Editing a minibinder against a phage tail assembly chaperone

The target was a phage tail assembly chaperone from Paracoccaceae, or possibly one domain of it. Its site was a largely helical surface of mixed nonpolar and polar residues, together with two stretches of loop.

Target sequence: MLKIIKNPTFKTSVRVFVPVDNGQTEQTFTVEFRALTRSEAASFDAVSAEGADEFLRRIVVGWEGAVDSDGDAFEYSAANLDTLIDIPFVRQALTTAYFSATSGVKAAKRGN

Starting minibinder, 93 residues: MSEEEIKREIRRIVRRLLRLIRRFLRENPEIKAGYVEIDFKVSGRVYRLWVKFYYDEETGEYDFFYIVQPGIDPTETVTVYLDNGEVVELSLN

Predicted structure:
């Protein structure tokens, strides 16, 4: 039996590779994504900065396990999402996690 | 280069990259779904392309969904993530 859910949400661990001296360190947090329909996905300007921002705002609907520089909870909000997507290594991590989760790729093969 | 010229250049490169991905998939018909990450440069700026693809049995064609964002550092290879969990590196012309 097929249950029709137009825009299901799902949670996944997002691996963020943060620049440090002589390399990167991996940090993670749990993000709740909203899966887009094909028509919604087609509505963004896929090659503009504005379209990429709109895409991220549409797919990210919550998170857990983020803290600010003082160690205080960095709670999900529209303003805090805008702060995250302005950080290049965070926006890339979010995008990769969404594409990986919605393409059927198994996460256990992450060796590259 | 103006922001509009950069955007046109990005569209041209993306169109070329999608053609190359489609050619790769035609040469490897066992691959039915997956996604690709590709880094490229325009006017000294790095961009990353994510492409999700799946084979549509009804049309006999692959459908693509993609997004482009400014990148951080160029990576050395094109990586294809298959729906069975395998990872394939591509050489694009």
């Amino acid at each position: 039996m097929l249950k029709i859910i137009k825009n299901p949400t799902f949670k996944t661990s997002v691996r963020v590779f943060v620049p440090v001296d002589n390399g990167q360190t991996e940090q993670t947090f749990t993000v709740e994504f909203r899966a887009l329909t094909r028509s919604e996905a087609a509505s963004f300007d896929a090659v503009s900065a504005e379209g990429a921002d709109e895409f991220l705002r549409r797919i990210v609907v919550g998170w857990e396990g983020a803290v600010d520089s003082d160690g205080d909870a960095f709670e999900y909000s529209a303003a805090n999402l805008d702060t995250l997507i302005d950080i290049p290594f965070v926006r890339q991590a979010l995008t990769t996690a969404y594409f990986s989760a919605t393409s059927g790729v198994k996460a256990a093969k992450r060796g590259n | 280069m103006s922001e509009e010229e950069i955007k046109r250049e990005i569209r041209r490169i993306v169109r070329r990259l999608l053609r190359l991905i489609r050619r790769f998939l035609r040469e490897n018909p066992e691959i039915k779904a997956g996604y690709v990450e590709i880094d490229f440069k325009v006017s000294g700026r790095v961009y990353r392309l994510w492409v999700k693809f799946y084979y549509d049995e009804e049309t006999g064609e692959y459908d693509f969904f993609y997004i482009v964002q400014p990148g951080i550092d160029p990576t050395e290879t094109v990586t294809v993530y298959l729906d069975n969990g395998e990872v394939v590196e591509l050489s694009l012309n």

All structures and effects described here came from computation, and none was measured experimentally.

The first design made the edit D63->E in the binder's third strand, and predicted affinity rose. Both acids formed a salt bridge with target R38, so the longer glutamate may simply have reached it more comfortably. This became the current lead.

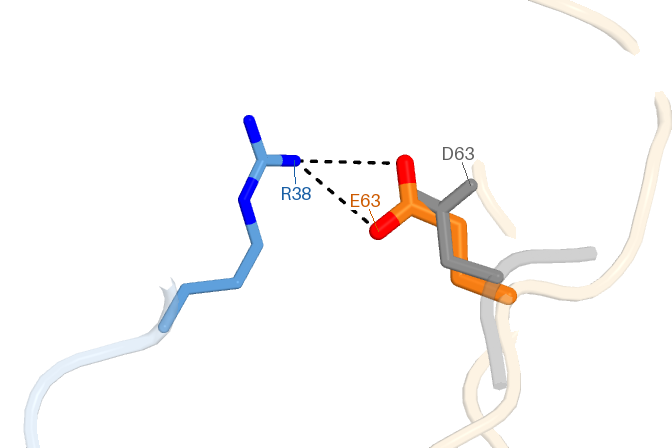
D63->E beside target R38, with the old side chain gray, the new one orange and the target blue. Throughout, dashed lines are the polar contacts of just the one model drawn; the text counts only contacts that most of the models share.

Combining K7->H in the first helix with K52->H in the second strand lowered predicted affinity. Binder K7 had only grazed target D45 and S48, whereas H7 rested against S48. H52 kept the lysine's contacts with target F99 and S103 but lost T102. Shorter reach may have been the cost, though the edits were not separated. Both lysines stayed.

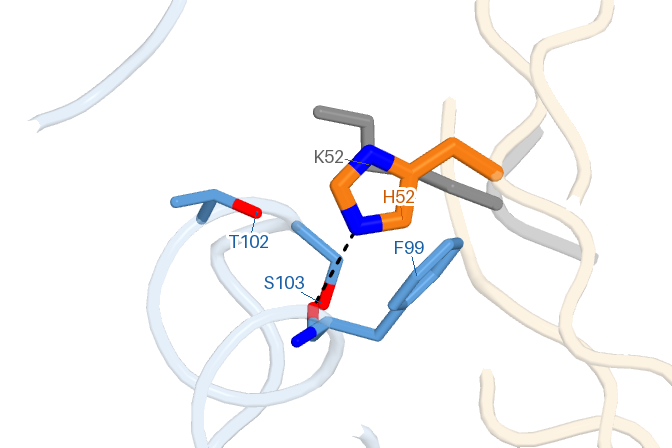
K52->H with target F99, T102 and S103.

E37->I in the first strand and Q69->M in the third were together computed to be favorable. I37 gave up a hydrogen bond to target T96 and retained only a light touch. Binder Q69 had contacted target A52 and hydrogen-bonded to R91 and T95; methionine lay against all three and also reached L56. Nonpolar packing apparently outweighed the lost hydrogen bonds, and both edits entered the current lead.

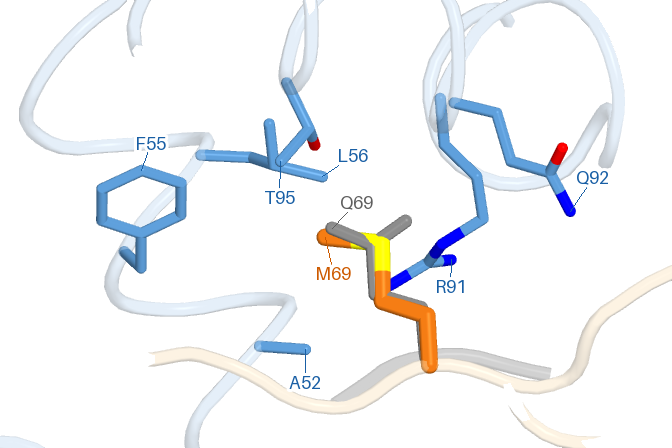
Q69->M among target A52, F55, L56, R91, Q92 and T95.

With R11->Q in the first helix and R48->Y in the second strand, predicted binding was reduced. Q11 still touched target V47 but lost the salt bridge to D45, while Y48 replaced a hydrogen bond to target Q92 with packing. Binder K7 picked up target D45 and V47, and the backbone of binder P70 switched its hydrogen bond from target Q92 to R91. These adjustments seemingly did not compensate, and the arginines were retained.

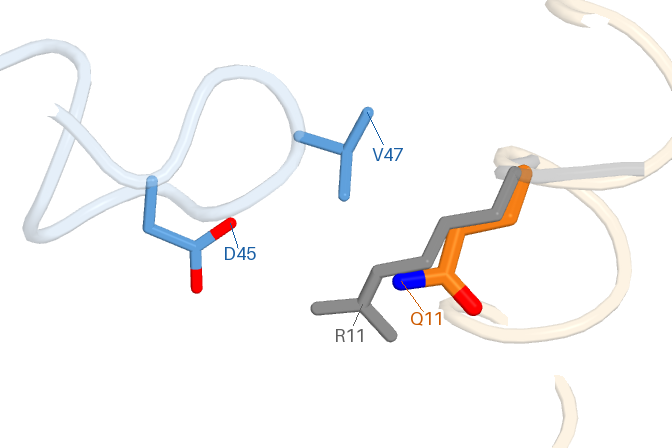
R11->Q near target D45 and V47.

Predicted affinity was higher for the design pairing V46->P in the second strand with F65->W in the third. Tryptophan preserved the packing against target A41, F55 and F99, and its ring NH allowed a hydrogen bond to the A41 backbone. Binder position 46 made no lasting contact either way, so W65 was the likelier contributor, although proline could have acted indirectly. Elsewhere, binder K7 gained contacts with target D45 and V47, and binder E3 approached the like-charged target E50. Both edits were carried forward.

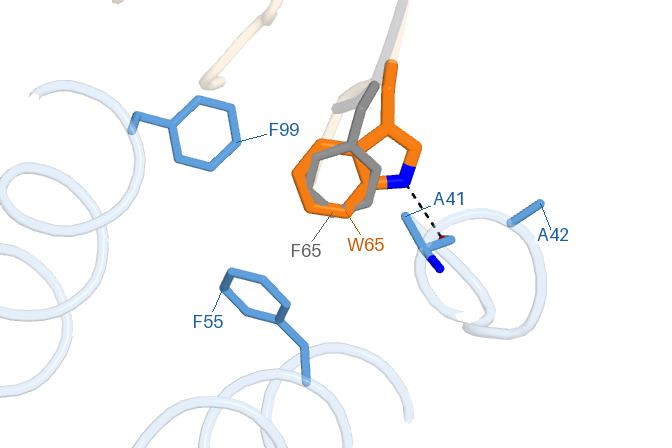
F65->W with target A41, A42, F55 and F99.

M69->A, made alongside Y81->F in the fourth strand, was computed to be unfavorable and was discarded. Alanine lost target L56 and T95 and scarcely reached A52 and R91, while F81 lost a faint contact with target V105. Other interactions also disappeared, including the salt bridge from binder R11 to target D45. The space vacated by methionine seemed the more probable cause.

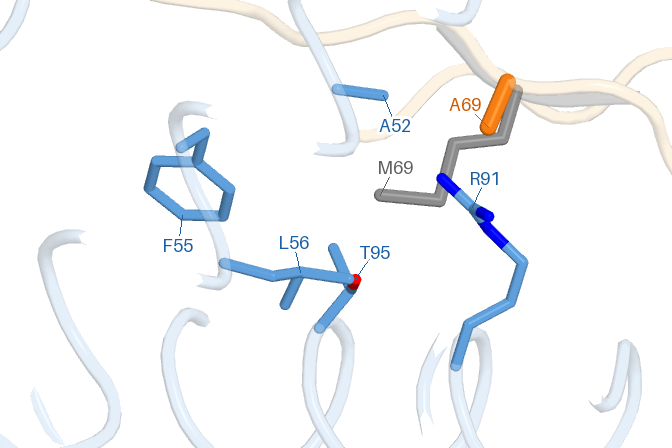
M69->A among target A52, F55, L56, R91 and T95.

Predicted affinity fell sharply with W50->N in the second strand plus Y81->H. Binder W50 had lain across target Q92, T95 and F99 while hydrogen-bonding to T96; asparagine kept only T95 and F99. H81 made no stable contact, and the backbone hydrogen bond between binder G34 and target S103 was lost too. Neither edit was adopted.

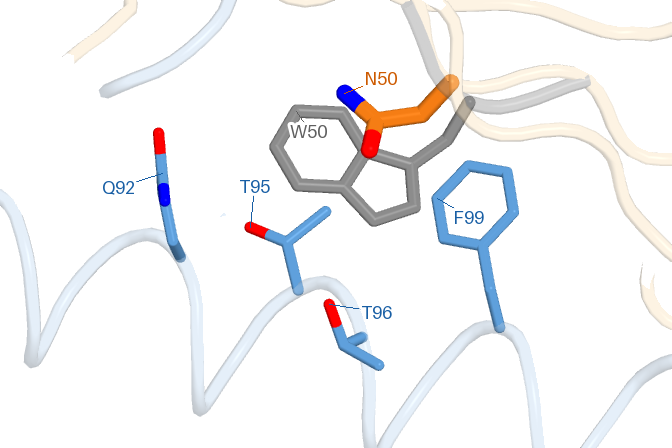
W50->N, from the paired design, with target Q92, T95, T96 and F99.

W50->N alone also gave much lower predicted affinity than the current lead. The same side-chain contacts went, along with the links from binder R11, G34 and R48 to target D45, S103 and Q92, respectively. This edit was thus sufficient for a large loss, suggesting that the broad indole ring both covered the target helix and steadied the surrounding interface.

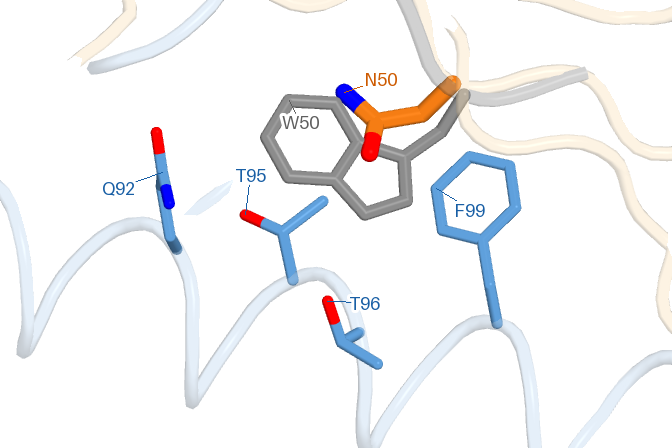
W50->N as a single edit, with target Q92, T95, T96 and F99.

Y81->H by itself left predicted binding essentially unchanged. Histidine, like tyrosine, merely brushed target V105, consistent with a peripheral position that had contributed little to the paired design's loss. The current lead kept Y81.

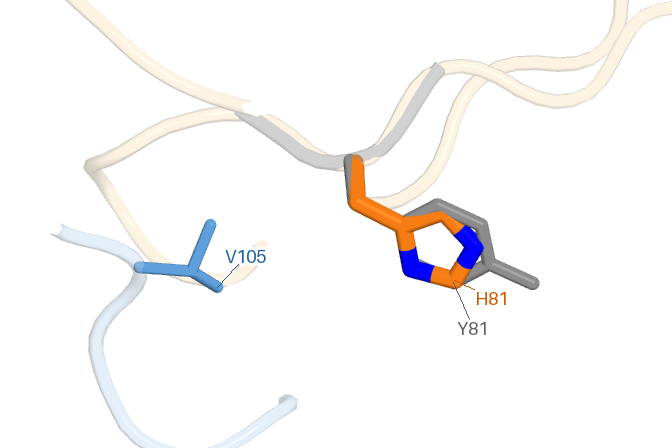
Y81->H beside target V105.

For R48->L combined with I67->D in the third strand, predicted binding was greatly reduced. The binder could not be placed reliably, so there were no new contacts to interpret. In the current lead, I67 sat among target A46, A52, F55 and F99, where burying a carboxylate should be costly. Leucine also could not reproduce the arginine's hydrogen bond to target Q92, so either edit might have been responsible. Both were dropped.

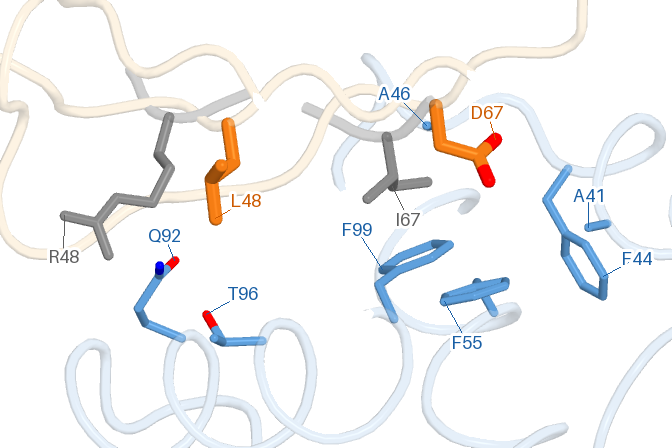
I67->D and R48->L with target A41, F44, A46, F55, Q92, T96 and F99.

The loop edit G71->S lowered predicted affinity. Serine formed a hydrogen bond to target Q92, which glycine had hardly touched, but binder R48, P70 and I72 all lost their interactions with that glutamine. The new bond appeared to displace a better arrangement, and glycine stayed.

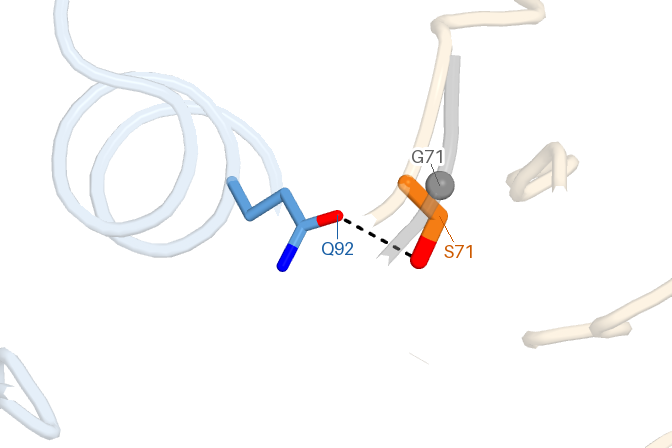
G71->S beside target Q92.

A33->V in the first strand was computed to be unfavorable and was set aside. Valine added a glancing contact with target G104 to the existing one with S103, but neighboring binder G34 lost its backbone hydrogen bond to S103. The branched side chain may have nudged the two backbones apart.

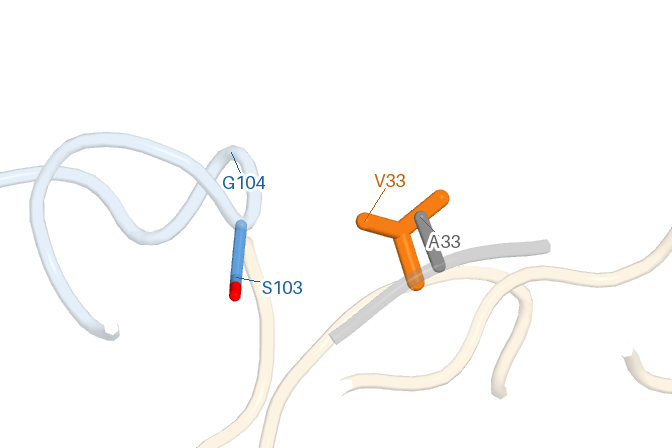
A33->V near target S103 and G104.

With W50->K, predicted affinity was far lower, and no dependable binding geometry emerged. A flexible, charged lysine presumably could not replace the flat ring lying over target Q92, T95 and F99. The current lead stood.

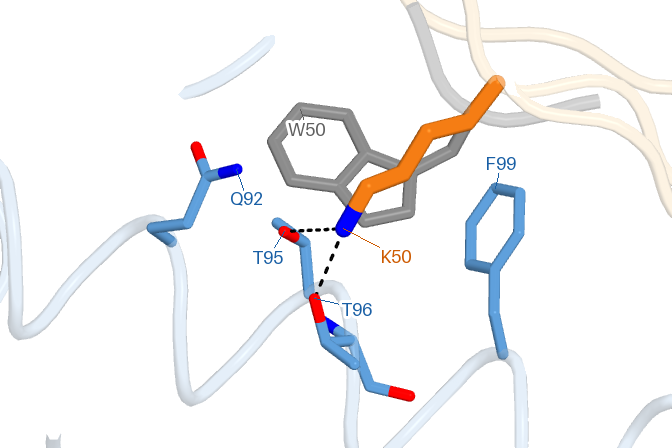
W50->K with target Q92, T95, T96 and F99.

R48->F caused a steep fall in predicted affinity and left the binder's placement uncertain. Phenylalanine could not supply the hydrogen bond to target Q92, which may have mattered. However, the earlier Y48 design had also lacked that bond and suffered less, so the contacts did not explain the size of this loss. Arginine was kept.

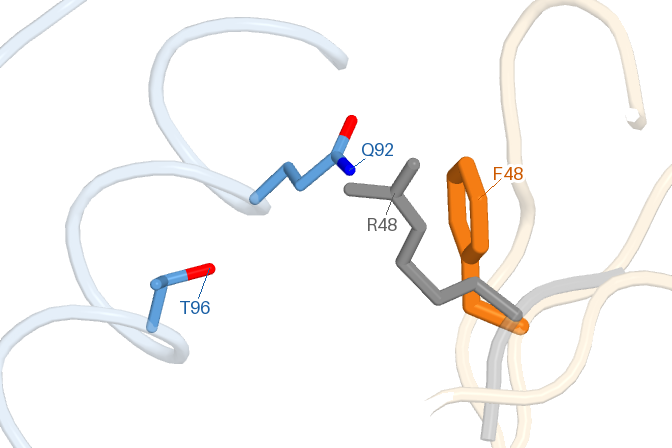
R48->F near target Q92 and T96.

The design carrying W50->V and the third-strand edit Y66->S was computed to be strongly unfavorable, and it yielded no trustworthy complex. Valine lacked the tryptophan's area and its hydrogen-bond donor for target T96, while serine replaced a tyrosine that had rested on target A46. The other W50 replacements made that position the obvious suspect, but Y66->S was never tested alone. Neither edit was retained.

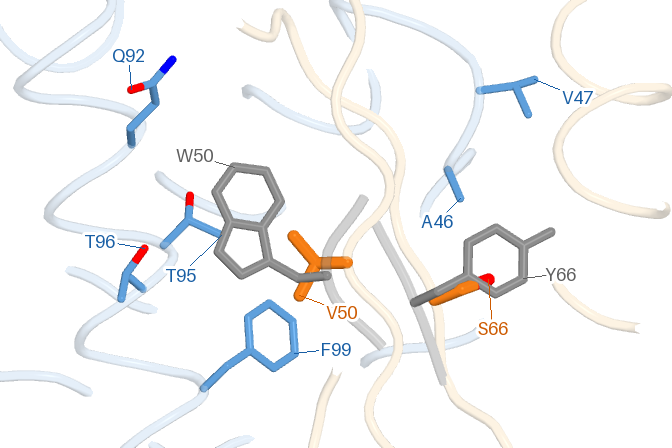
W50->V and Y66->S with target A46, V47, Q92, T95, T96 and F99.

L82->Q in the fourth strand reduced predicted binding and was not adopted. Leucine had skimmed target V105, and glutamine skimmed both V105 and K106. Such marginal contacts offered no clear explanation.

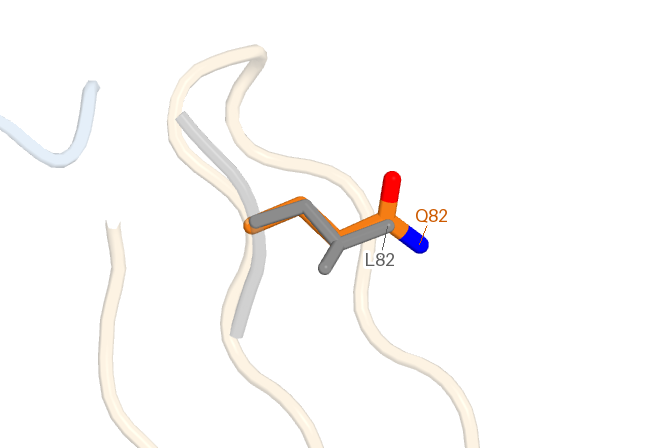
L82->Q, with no target residue near enough to be drawn.

The best design overall carried E37->I, V46->P, D63->E, F65->W and Q69->M. Its predicted affinity was far higher than that of the start, and its interface was modelled with confidence.

Final sequence: MSEEEIKREIRRIVRRLLRLIRRFLRENPEIKAGYVIIDFKVSGRPYRLWVKFYYDEETGEYEFWYIVMPGIDPTETVTVYLDNGEVVELSLN

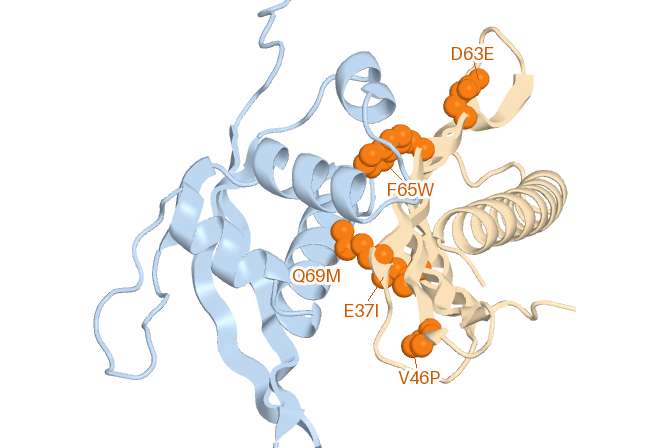
The final complex, with the target pale blue, the binder pale orange and the changed side chains as orange spheres.

Taken together, the predictions favored binder strands presenting large nonpolar side chains to the target's helices. Binder W50 had the clearest support, covering target Q92, T95 and F99 and hydrogen-bonding to T96. Binder W65 and I67 shared target F55 and F99, M69 reached target L56, and I37 met target T96, although these positions were edited only in pairs. Around them, the favored polar residues were binder R48 for target Q92, K7 and R11 for target D45, and K52 for the backbone of target T102. Glutamate was preferred at binder position 63, though its salt bridge was not a steady feature of the final model.

The predictions argued against shrinking binder positions 50 or 69, putting charge at 50 or 67, and replacing R48 or L82. They also favored keeping binder A33 and G71 small, next to the backbone hydrogen bonds made by G34 and P70, while position 81 tolerated histidine.